# Fitting a nanobody to an acidic, partly greasy helical surface

Glutamates want hydrogen-bond partners, while valines, leucines and aromatic rings want shelter from water. On this helical face of a DUF6673 domain-containing protein from Oscillospiraceae, they sit side by side, and a binder has to accommodate both.

Target sequence: MSLYKFGNFEIEFDPTDVAFVEKYEFAVTKYQERITTVSKEGKASEVMMRICDIFYDVFDSLFGKGTSKKMFGKTNSVDLCAKALKQLANGMNDYSKTLELLPKGTVGSSAKGKK

Starting nanobody: QVQLVESGGGSVQAGGSLRLSCAASGVTLSKLNVGWFRQAPGKQREFVAAIGRLTGIKYYADSVKGRFTITRDNAKNTMYLQMDSLKPEDTAVYYCNAFQLDSSGTILQYWGQGTQVTVSS

The two are predicted to dock like this:
């Protein structure tokens, strides 16, 4: 389990949960597609809102509708969204390292404090 | 020194088939999400297909489902796009792509140079 905090809001996820890993991989694929094709036309504020909406959809698809509202409240900040995505990506990539420690017959060396 | 090199593009009649290849060097494709995008003249680049690095699940755009098949040969560090039942609407430059959301929260990605596919009526 990895625990992440945004103000008083907390998210837990299990990077070893197969259903979650499948959702995550789909969300990353959709994120890459949308960020690659997002329209840069119009005012900077409109472009930033489109980018925020892409981030909101990542978190809402992974953790349920309304999650991005709880995480960010009234704030529409590309920087805050990027920082939140960094935390998620760190949690998922840390598990990949832990899997490399899984056993050649050794119990307890894997995922210290995260399983 | 990462290179993705597409091949297999060309001209074909509607209803025909083509197989695109994307050979990678300087990176191991089995450690990345891999996929294909395409861009028709005057249009935005669009998603075609991908394979997830963690699950091996294949994703397709609705417009190509049932006609296109993405595969990966890890021993050859190469991915493929089999395109069957081709339509004039499939005419585009096809790009192979490898990507990962890294620990910094950044999409690390590599693109090929593209290969032209032209489908005649």
């Amino acid at each position: 389990m990895s625990l992440y905090k945004f103000g008083n809001f907390e998210i837990e996820f299990d990077p070893t949960d197969v259903a979650f890993v499948e959702k995550y991989e789909f969300a990353v694929t959709k994120y890459q597609e949308r960020i690659t094709t997002v329209s840069k036309e119009g005012k900077a504020s409109e472009v930033m809102m489109r980018i925020c909406d892409i981030f909101y959809d990542v978190f809402d698809s992974l953790f349920g509708k309304g999650t991005s509202k709880k995480m960010f409240g009234k704030t529409n900040s590309v920087d805050l969204c990027a920082k939140a995505l960094k935390q998620l990506a760190n949690g998922m990539n840390d598990y990949s390292k832990t899997l490399e420690l899984l056993p050649k017959g050794t119990v307890g060396s894997s995922a210290k404090g995260k399983k | 020194q990462v290179q993705l090199v597409e091949s297999g593009g060309g001209s074909v009649q509607a209803g025909g088939s083509l197989r695109l290849s994307c050979a990678a060097s300087g990176v191991t494709l089995s450690k990345l999400n891999v996929g294909w995008f395409r861009q028709a003249p005057g249009k935005q680049r669009e998603f075609v297909a991908a394979i997830g690095r963690l699950t091996g699940i294949k994703y397709y755009a609705d417009s190509v489902k049932g006609r296109f098949t993405i595969t990966r040969d890890n021993a050859k560090n190469t991915m493929y796009l089999q395109m069957d039942s081709l339509k004039p609407e499939d005419t585009a430059v096809y790009y192979c792509n490898a990507f990962q959301l890294d620990s910094s929260g950044t999409i690390l990605q590599y693109w090929g140079q593209g290969t032209q596919v032209t489908v005649s009526s």

All structures and binding changes here are computed predictions, not measurements. Numbering runs sequentially along each chain, without an antibody scheme. Each candidate is built on and compared with the reference, the best design so far. Swaps are always in the nanobody, whose binding loops are CDR1, CDR2 and CDR3.

## The loop flanks and target Gln32

As a variant of the reference, p.Lys58Thr is predicted to bind about equally well. Neither side chain at this CDR2 position makes steady target contact, so the lost charge seems unimportant.

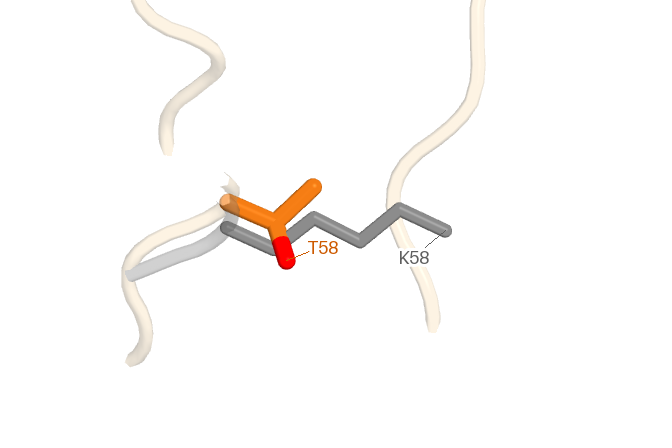
The p.Lys58Thr swap, old side chain gray and new orange, with no target residue (blue in these close-ups) near enough to draw. Throughout, dashed lines are the polar contacts of just the one model drawn; the discussion ignores those that don't recur across predictions.

The computed effect of p.Gln109Leu on binding is unfavorable. Gln109 in CDR3 hydrogen-bonds to target Gln32, which a leucine side chain cannot do. That may be why the model finds no convincing placement for the nanobody.

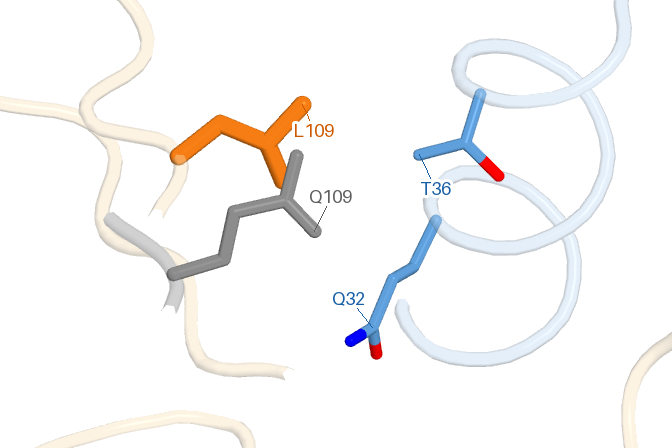
The p.Gln109Leu swap beside target Gln32 and Thr36.

With p.Leu32Phe + p.Arg53Gln, the nanobody is expected to outbind the reference, and this becomes the new one. CDR1 position 32 makes no steady contact either way. In CDR2, Gln53 keeps a backbone hydrogen bond to target Glu25 but gives up arginine's bond to Asn93, while binder Ile107 loses target Gln32. These contacts don't explain the gain.

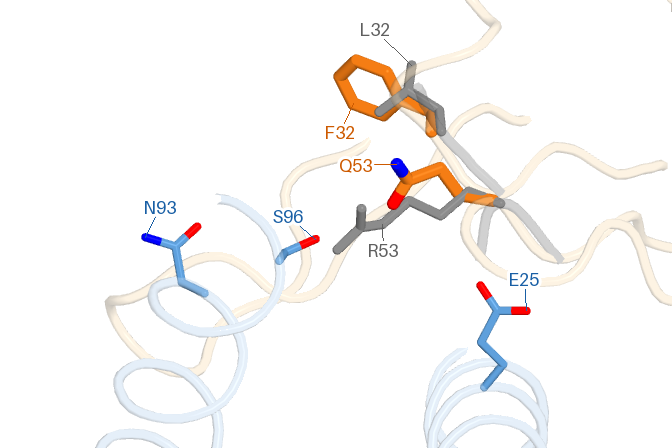
The p.Leu32Phe + p.Arg53Gln swaps with target Glu25, Asn93 and Ser96.

Adding p.Ile107Leu makes a stronger predicted binder, and the swap is kept. In CDR3, isoleucine rests against target Tyr31, whereas leucine reaches Gln32 too, perhaps because it branches farther from the backbone. Binder Ser103 also gains a backbone-to-backbone hydrogen bond with target Asn90, though two packing contacts elsewhere lapse.

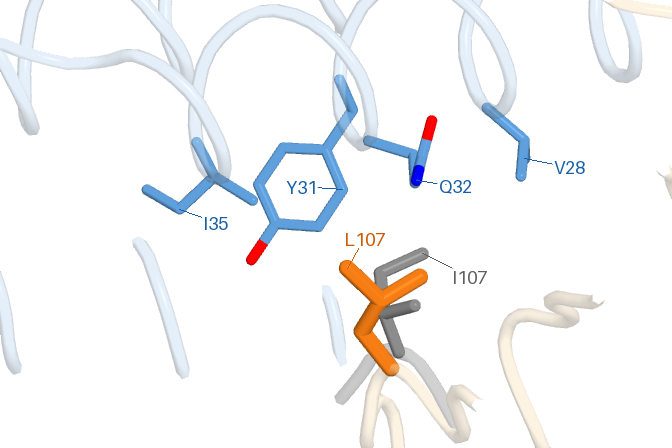
The p.Ile107Leu swap among target Val28, Tyr31, Gln32 and Ile35.

## Around target Glu25

For p.Asn33Met, the predicted effect on binding is unfavorable. Asn33 in CDR1 only grazes target Glu25 and Val28. Methionine presses against both, but binder Leu54 loses its packing on Glu25, suggesting that the longer side chain crowds a neighbor.

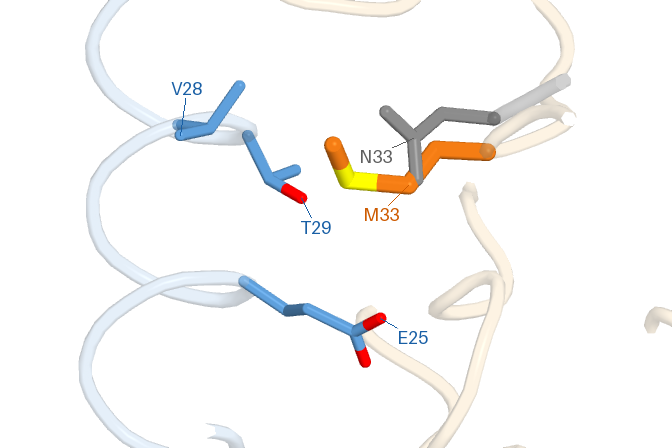
The p.Asn33Met swap facing target Glu25, Val28 and Thr29.

Carrying p.Leu54Val, the nanobody should track the reference closely in computed binding. The shorter CDR2 side chain loses target Tyr95 but retains Val21 and Glu25, including the backbone bond to Glu25, which apparently suffices. The reference stands.

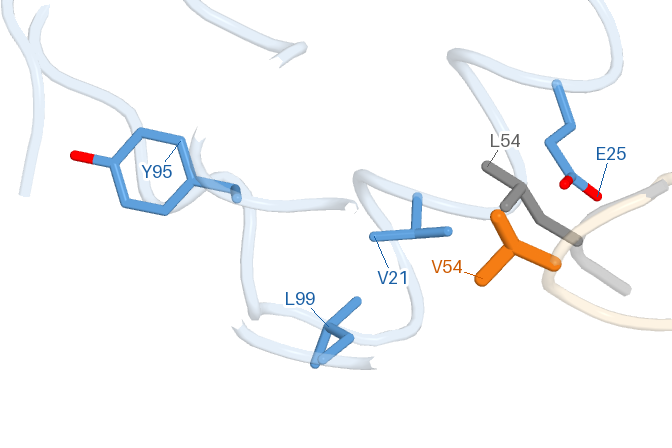
The p.Leu54Val swap near target Val21, Glu25, Tyr95 and Leu99.

The combination p.Gly52Ala + p.Leu54Val + p.Ser104Asp is a stronger predicted binder and becomes the reference. Alanine's methyl group sits against target Glu25, which glycine hardly reached. Val54 trades target Val21 for Ser96 and Leu99, keeping Glu25 and Tyr95, while binder Gln53 loses its Glu25 bond. In CDR3, Asp104 merely brushes target Lys86, as serine did, though their opposite charges could help. Valine alone made no difference, so the gain presumably needs one or both companions.

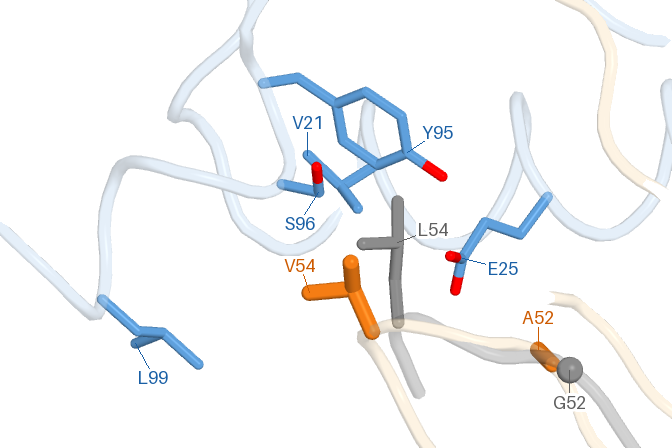
The p.Gly52Ala and p.Leu54Val swaps with target Glu25, Tyr95, Ser96 and Leu99.

The modelled effect of p.Thr55Lys + p.Asn97Ser + p.Gln109Ser on binding is strongly unfavorable. Thr55 in CDR2 packs against target Val21 and Glu22 and bonds to Glu25 through both backbone and side chain. Lysine abandons all this for target Val18, despite a charge that looks suited to glutamates. Both CDR3 serines still bond to target Gln32, although position 109 stops packing against it. Losing threonine is a plausible cause, but is not isolated here.

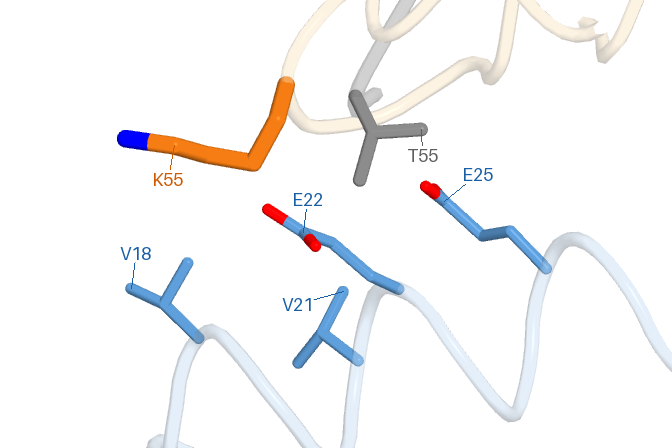
The p.Thr55Lys swap near target Val18, Val21, Glu22 and Glu25.

## Between CDR2 and the tip of CDR3

With p.Asp102Glu, predicted binding stays close to the reference. Either acid only skims target Ala89, so the extra length probably has little to act on.

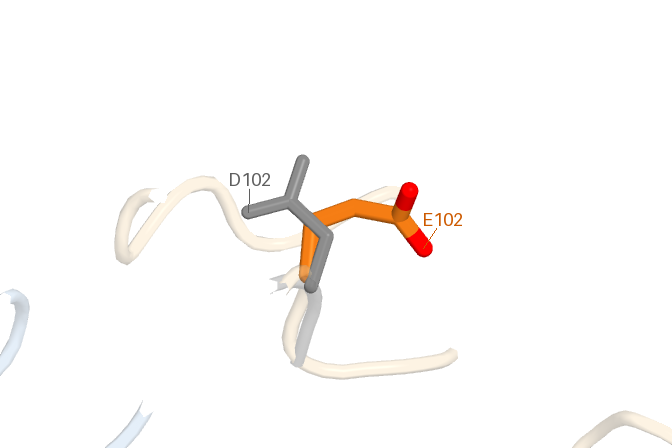
The p.Asp102Glu swap, with no target residue near enough to draw.

The pair p.Ala52Pro + p.Asp102Ser is likewise modelled as an equally effective binder. Proline, also compact, takes over alanine's contact with target Glu25, and Ser102 remains marginal beside Ala89. Binder Tyr59 loses target Thr29 at no evident net cost. Neither swap is kept.

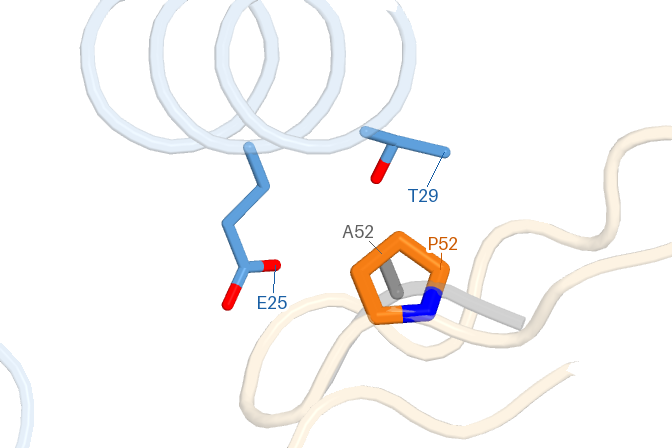
The p.Ala52Pro swap beside target Glu25 and Thr29.

The computed effect of p.Leu101Phe on binding is sharply unfavorable. Leu101 in CDR3 occupies a hydrophobic patch of target Val28, Leu85 and Ala89. Phenylalanine touches the same three and adds a backbone bond to Asn93. However, binder Ser103 loses target Asn90 and Asn93, and binder Leu107 loses Tyr31. The ring seems to fit only by displacing the surrounding loop.

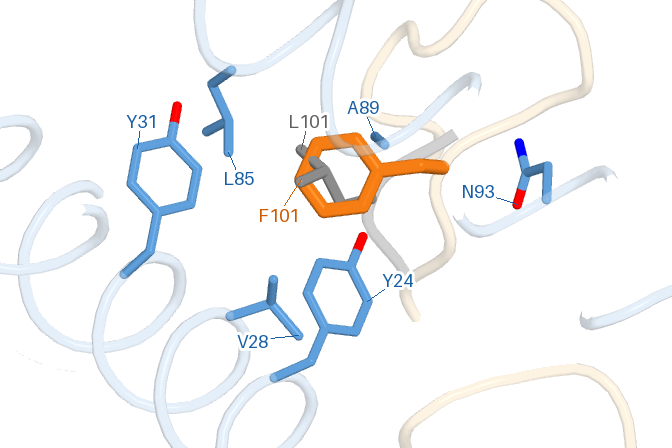
The p.Leu101Phe swap among target Val28, Tyr31, Leu85, Ala89 and Asn93.

With p.Thr55Asp, the nanobody is expected to bind far more weakly than the reference, and no reliable pose emerges. Aspartate would replace a hydrogen-bond donor with a negative charge beside target Glu22 and Glu25. Repulsion is likely, but lysine also lost these contacts, so threonine's compact shape and hydroxyl may matter as much as charge.

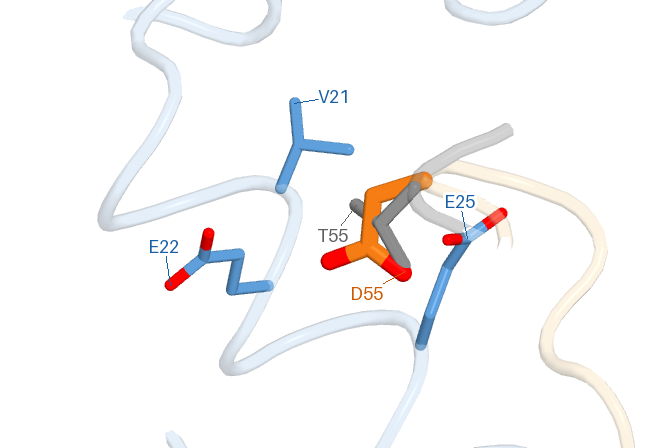
The p.Thr55Asp swap laid onto the reference pose, near target Val21, Glu22 and Glu25.

## CDR3 along target Tyr31 and Leu85

As a variant of the reference, p.Asp102Ser + p.Gly105Asp + p.Leu107Asn is a much weaker predicted binder, with no trustworthy pose. Ser102 was tolerated earlier, which casts suspicion on the others. Asp105 adds bulk and charge where glycine skirts target Leu85, Lys86 and Ala89, and Asn107 puts a polar amide where leucine covered Tyr31 and Gln32.

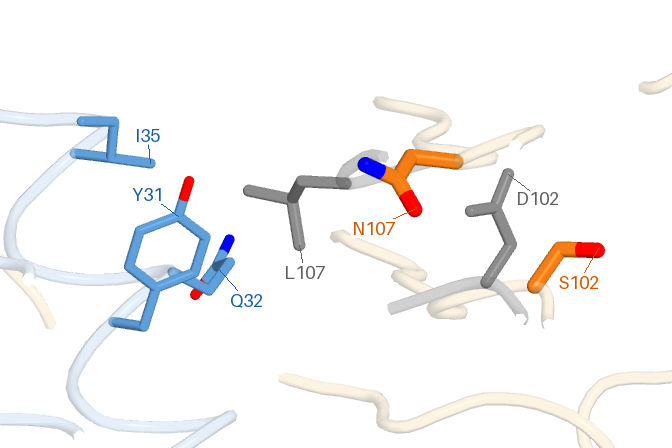
The p.Asp102Ser and p.Leu107Asn swaps laid onto the reference pose, with target Tyr31, Gln32 and Ile35.

For p.Ser103Val + p.Gly105Pro, the modelled effect on binding is heavily unfavorable. Proline gains packing on target Ala82, Leu85 and Lys86, plus a backbone bond to Tyr31. Yet Val103 loses serine's hold on target Asn90 and Asn93 and only grazes Lys86. Both residues restrict the backbone, so the loop may be forced into a less suitable shape.

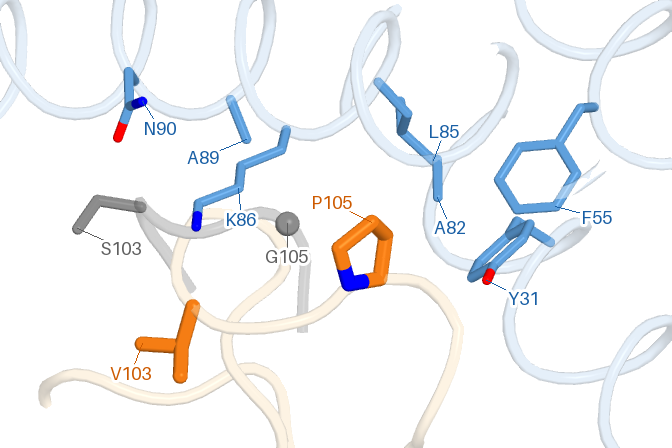
The p.Ser103Val + p.Gly105Pro swaps near target Tyr31, Ala82, Leu85, Lys86 and Asn90.

With p.Ala52Arg + p.Leu101Tyr + p.Asp104Glu, predicted binding falls far below the reference, and the pose is unresolved. Arginine brings a long side chain to alanine's small footing on target Glu25, while Glu104 alters a marginal contact with Lys86. Tyrosine puts another ring at position 101, where phenylalanine alone was costly, making it a reasonable suspect.

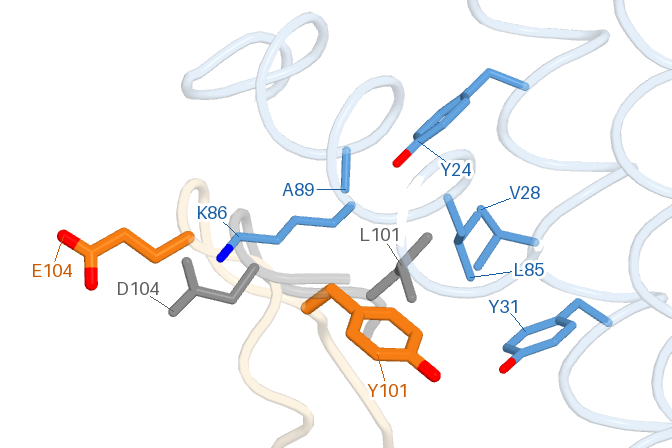
The p.Leu101Tyr and p.Asp104Glu swaps laid onto the reference pose, near target Val28, Leu85, Lys86 and Ala89.

## The CDR2 rim and CDR3 packing

The variant p.Gly56Arg + p.Ile57Leu is predicted to bind about as well as the reference, and is not kept. In CDR2, leucine preserves isoleucine's packing on target Glu22. Arginine replaces a glycine with no steady contact but scarcely reaches target Glu25, so its charge seems to earn little.

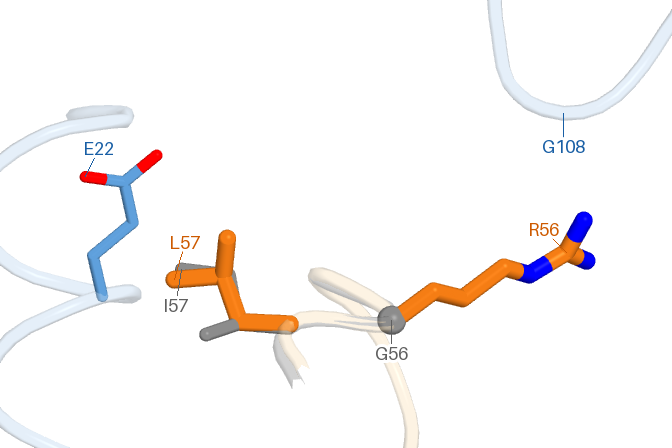
The p.Gly56Arg + p.Ile57Leu swaps with target Glu22 and Gly108.

The computed effect of p.Tyr59Phe + p.Ser103Tyr on binding is unfavorable. Phe59 in CDR2 still lies against target Phe26 and Thr29, and Tyr103 retains both the Asn90 backbone bond and the Asn93 packing. The unchanged contacts leave the loss unexplained.

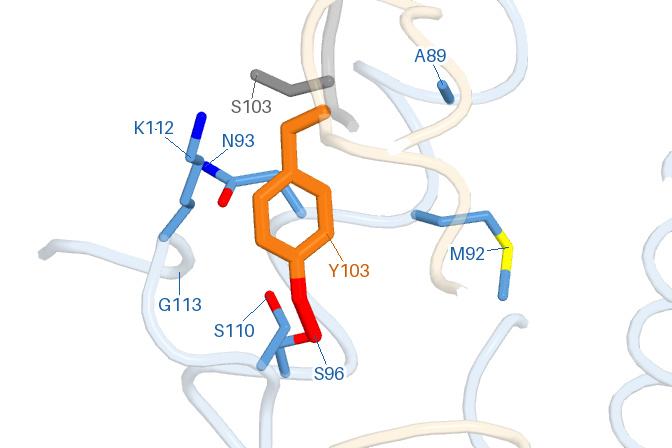
The p.Ser103Tyr swap near target Ala89, Met92, Asn93 and Ser96.

With p.Asn33Gly + p.Leu107Val, the nanobody is expected to bind much less well than the reference. Glycine gives up asparagine's light touch on target Glu25 and Val28. Valine, like isoleucine before it, reaches target Tyr31 but misses Gln32. Binder Ser103 also loses its Asn90 bond, and binder Val54 loses target Tyr95. Trimming both side chains may leave the loops poorly supported.

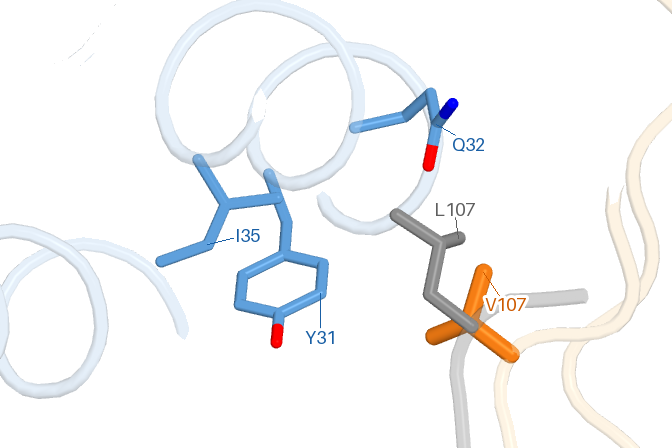
The p.Leu107Val swap beside target Tyr31, Gln32 and Ile35.

Built on the reference, p.Asn33Leu + p.Leu101Ile is a far weaker predicted binder. The pose shifts, with Leu33 moving onto target Thr29 and Gln32. Ile101 keeps target Leu85 and Ala89 but loses Val28, and binder Ser103 lets go of Asn90 and Asn93. Either added bulk at 33 or altered branching at 101 could be responsible.

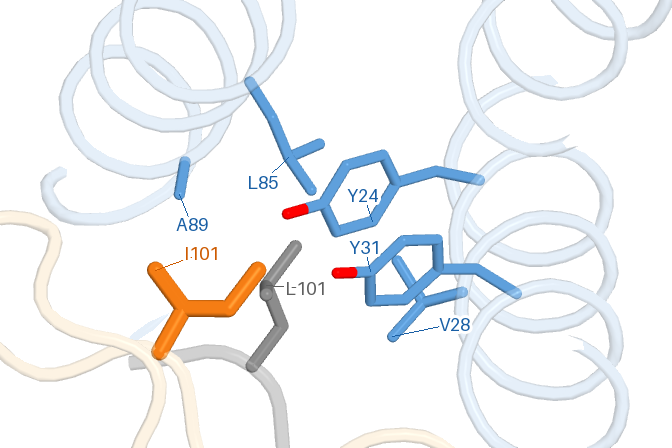
The p.Leu101Ile swap among target Val28, Tyr31, Leu85 and Ala89.

## The whole interface

The best design carries p.Leu32Phe + p.Gly52Ala + p.Arg53Gln + p.Leu54Val + p.Ser104Asp + p.Ile107Leu. It is predicted to bind far better than the starting nanobody, with a confidently modelled interface.

Final sequence: QVQLVESGGGSVQAGGSLRLSCAASGVTLSKFNVGWFRQAPGKQREFVAAIAQVTGIKYYADSVKGRFTITRDNAKNTMYLQMDSLKPEDTAVYYCNAFQLDSDGTLLQYWGQGTQVTVSS

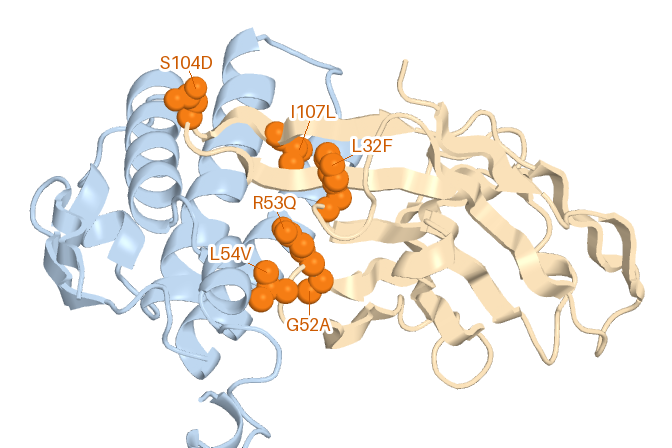
The final complex, target pale blue and nanobody pale orange, with side chains that differ from the start as orange spheres.

Around target Glu25, the predictions favor compact CDR2 residues: alanine or proline at 52, valine or leucine at 54, and the hydrogen-bonding Thr55. Binder Tyr59 covers target Phe26 and Thr29. Target Gln32 takes hydrogen bonds from binder Asn97 and Gln109, with packing from Phe99 and framework Phe37.

In CDR3, the predictions favor leucine at 101 against target Val28, Leu85 and Ala89, and at 107 against Tyr31 and Gln32. They also favor keeping Ser103, whose backbone meets target Asn90, and Gly105, though both were changed only in combinations. Binder positions 58 and 102 look permissive.

The modelled results argue against charge at 55, aromatic rings at 101, leucine at 109 and replacing Asn33. On this surface, a new contact appears to be worth little if it dislodges those its neighbors already make.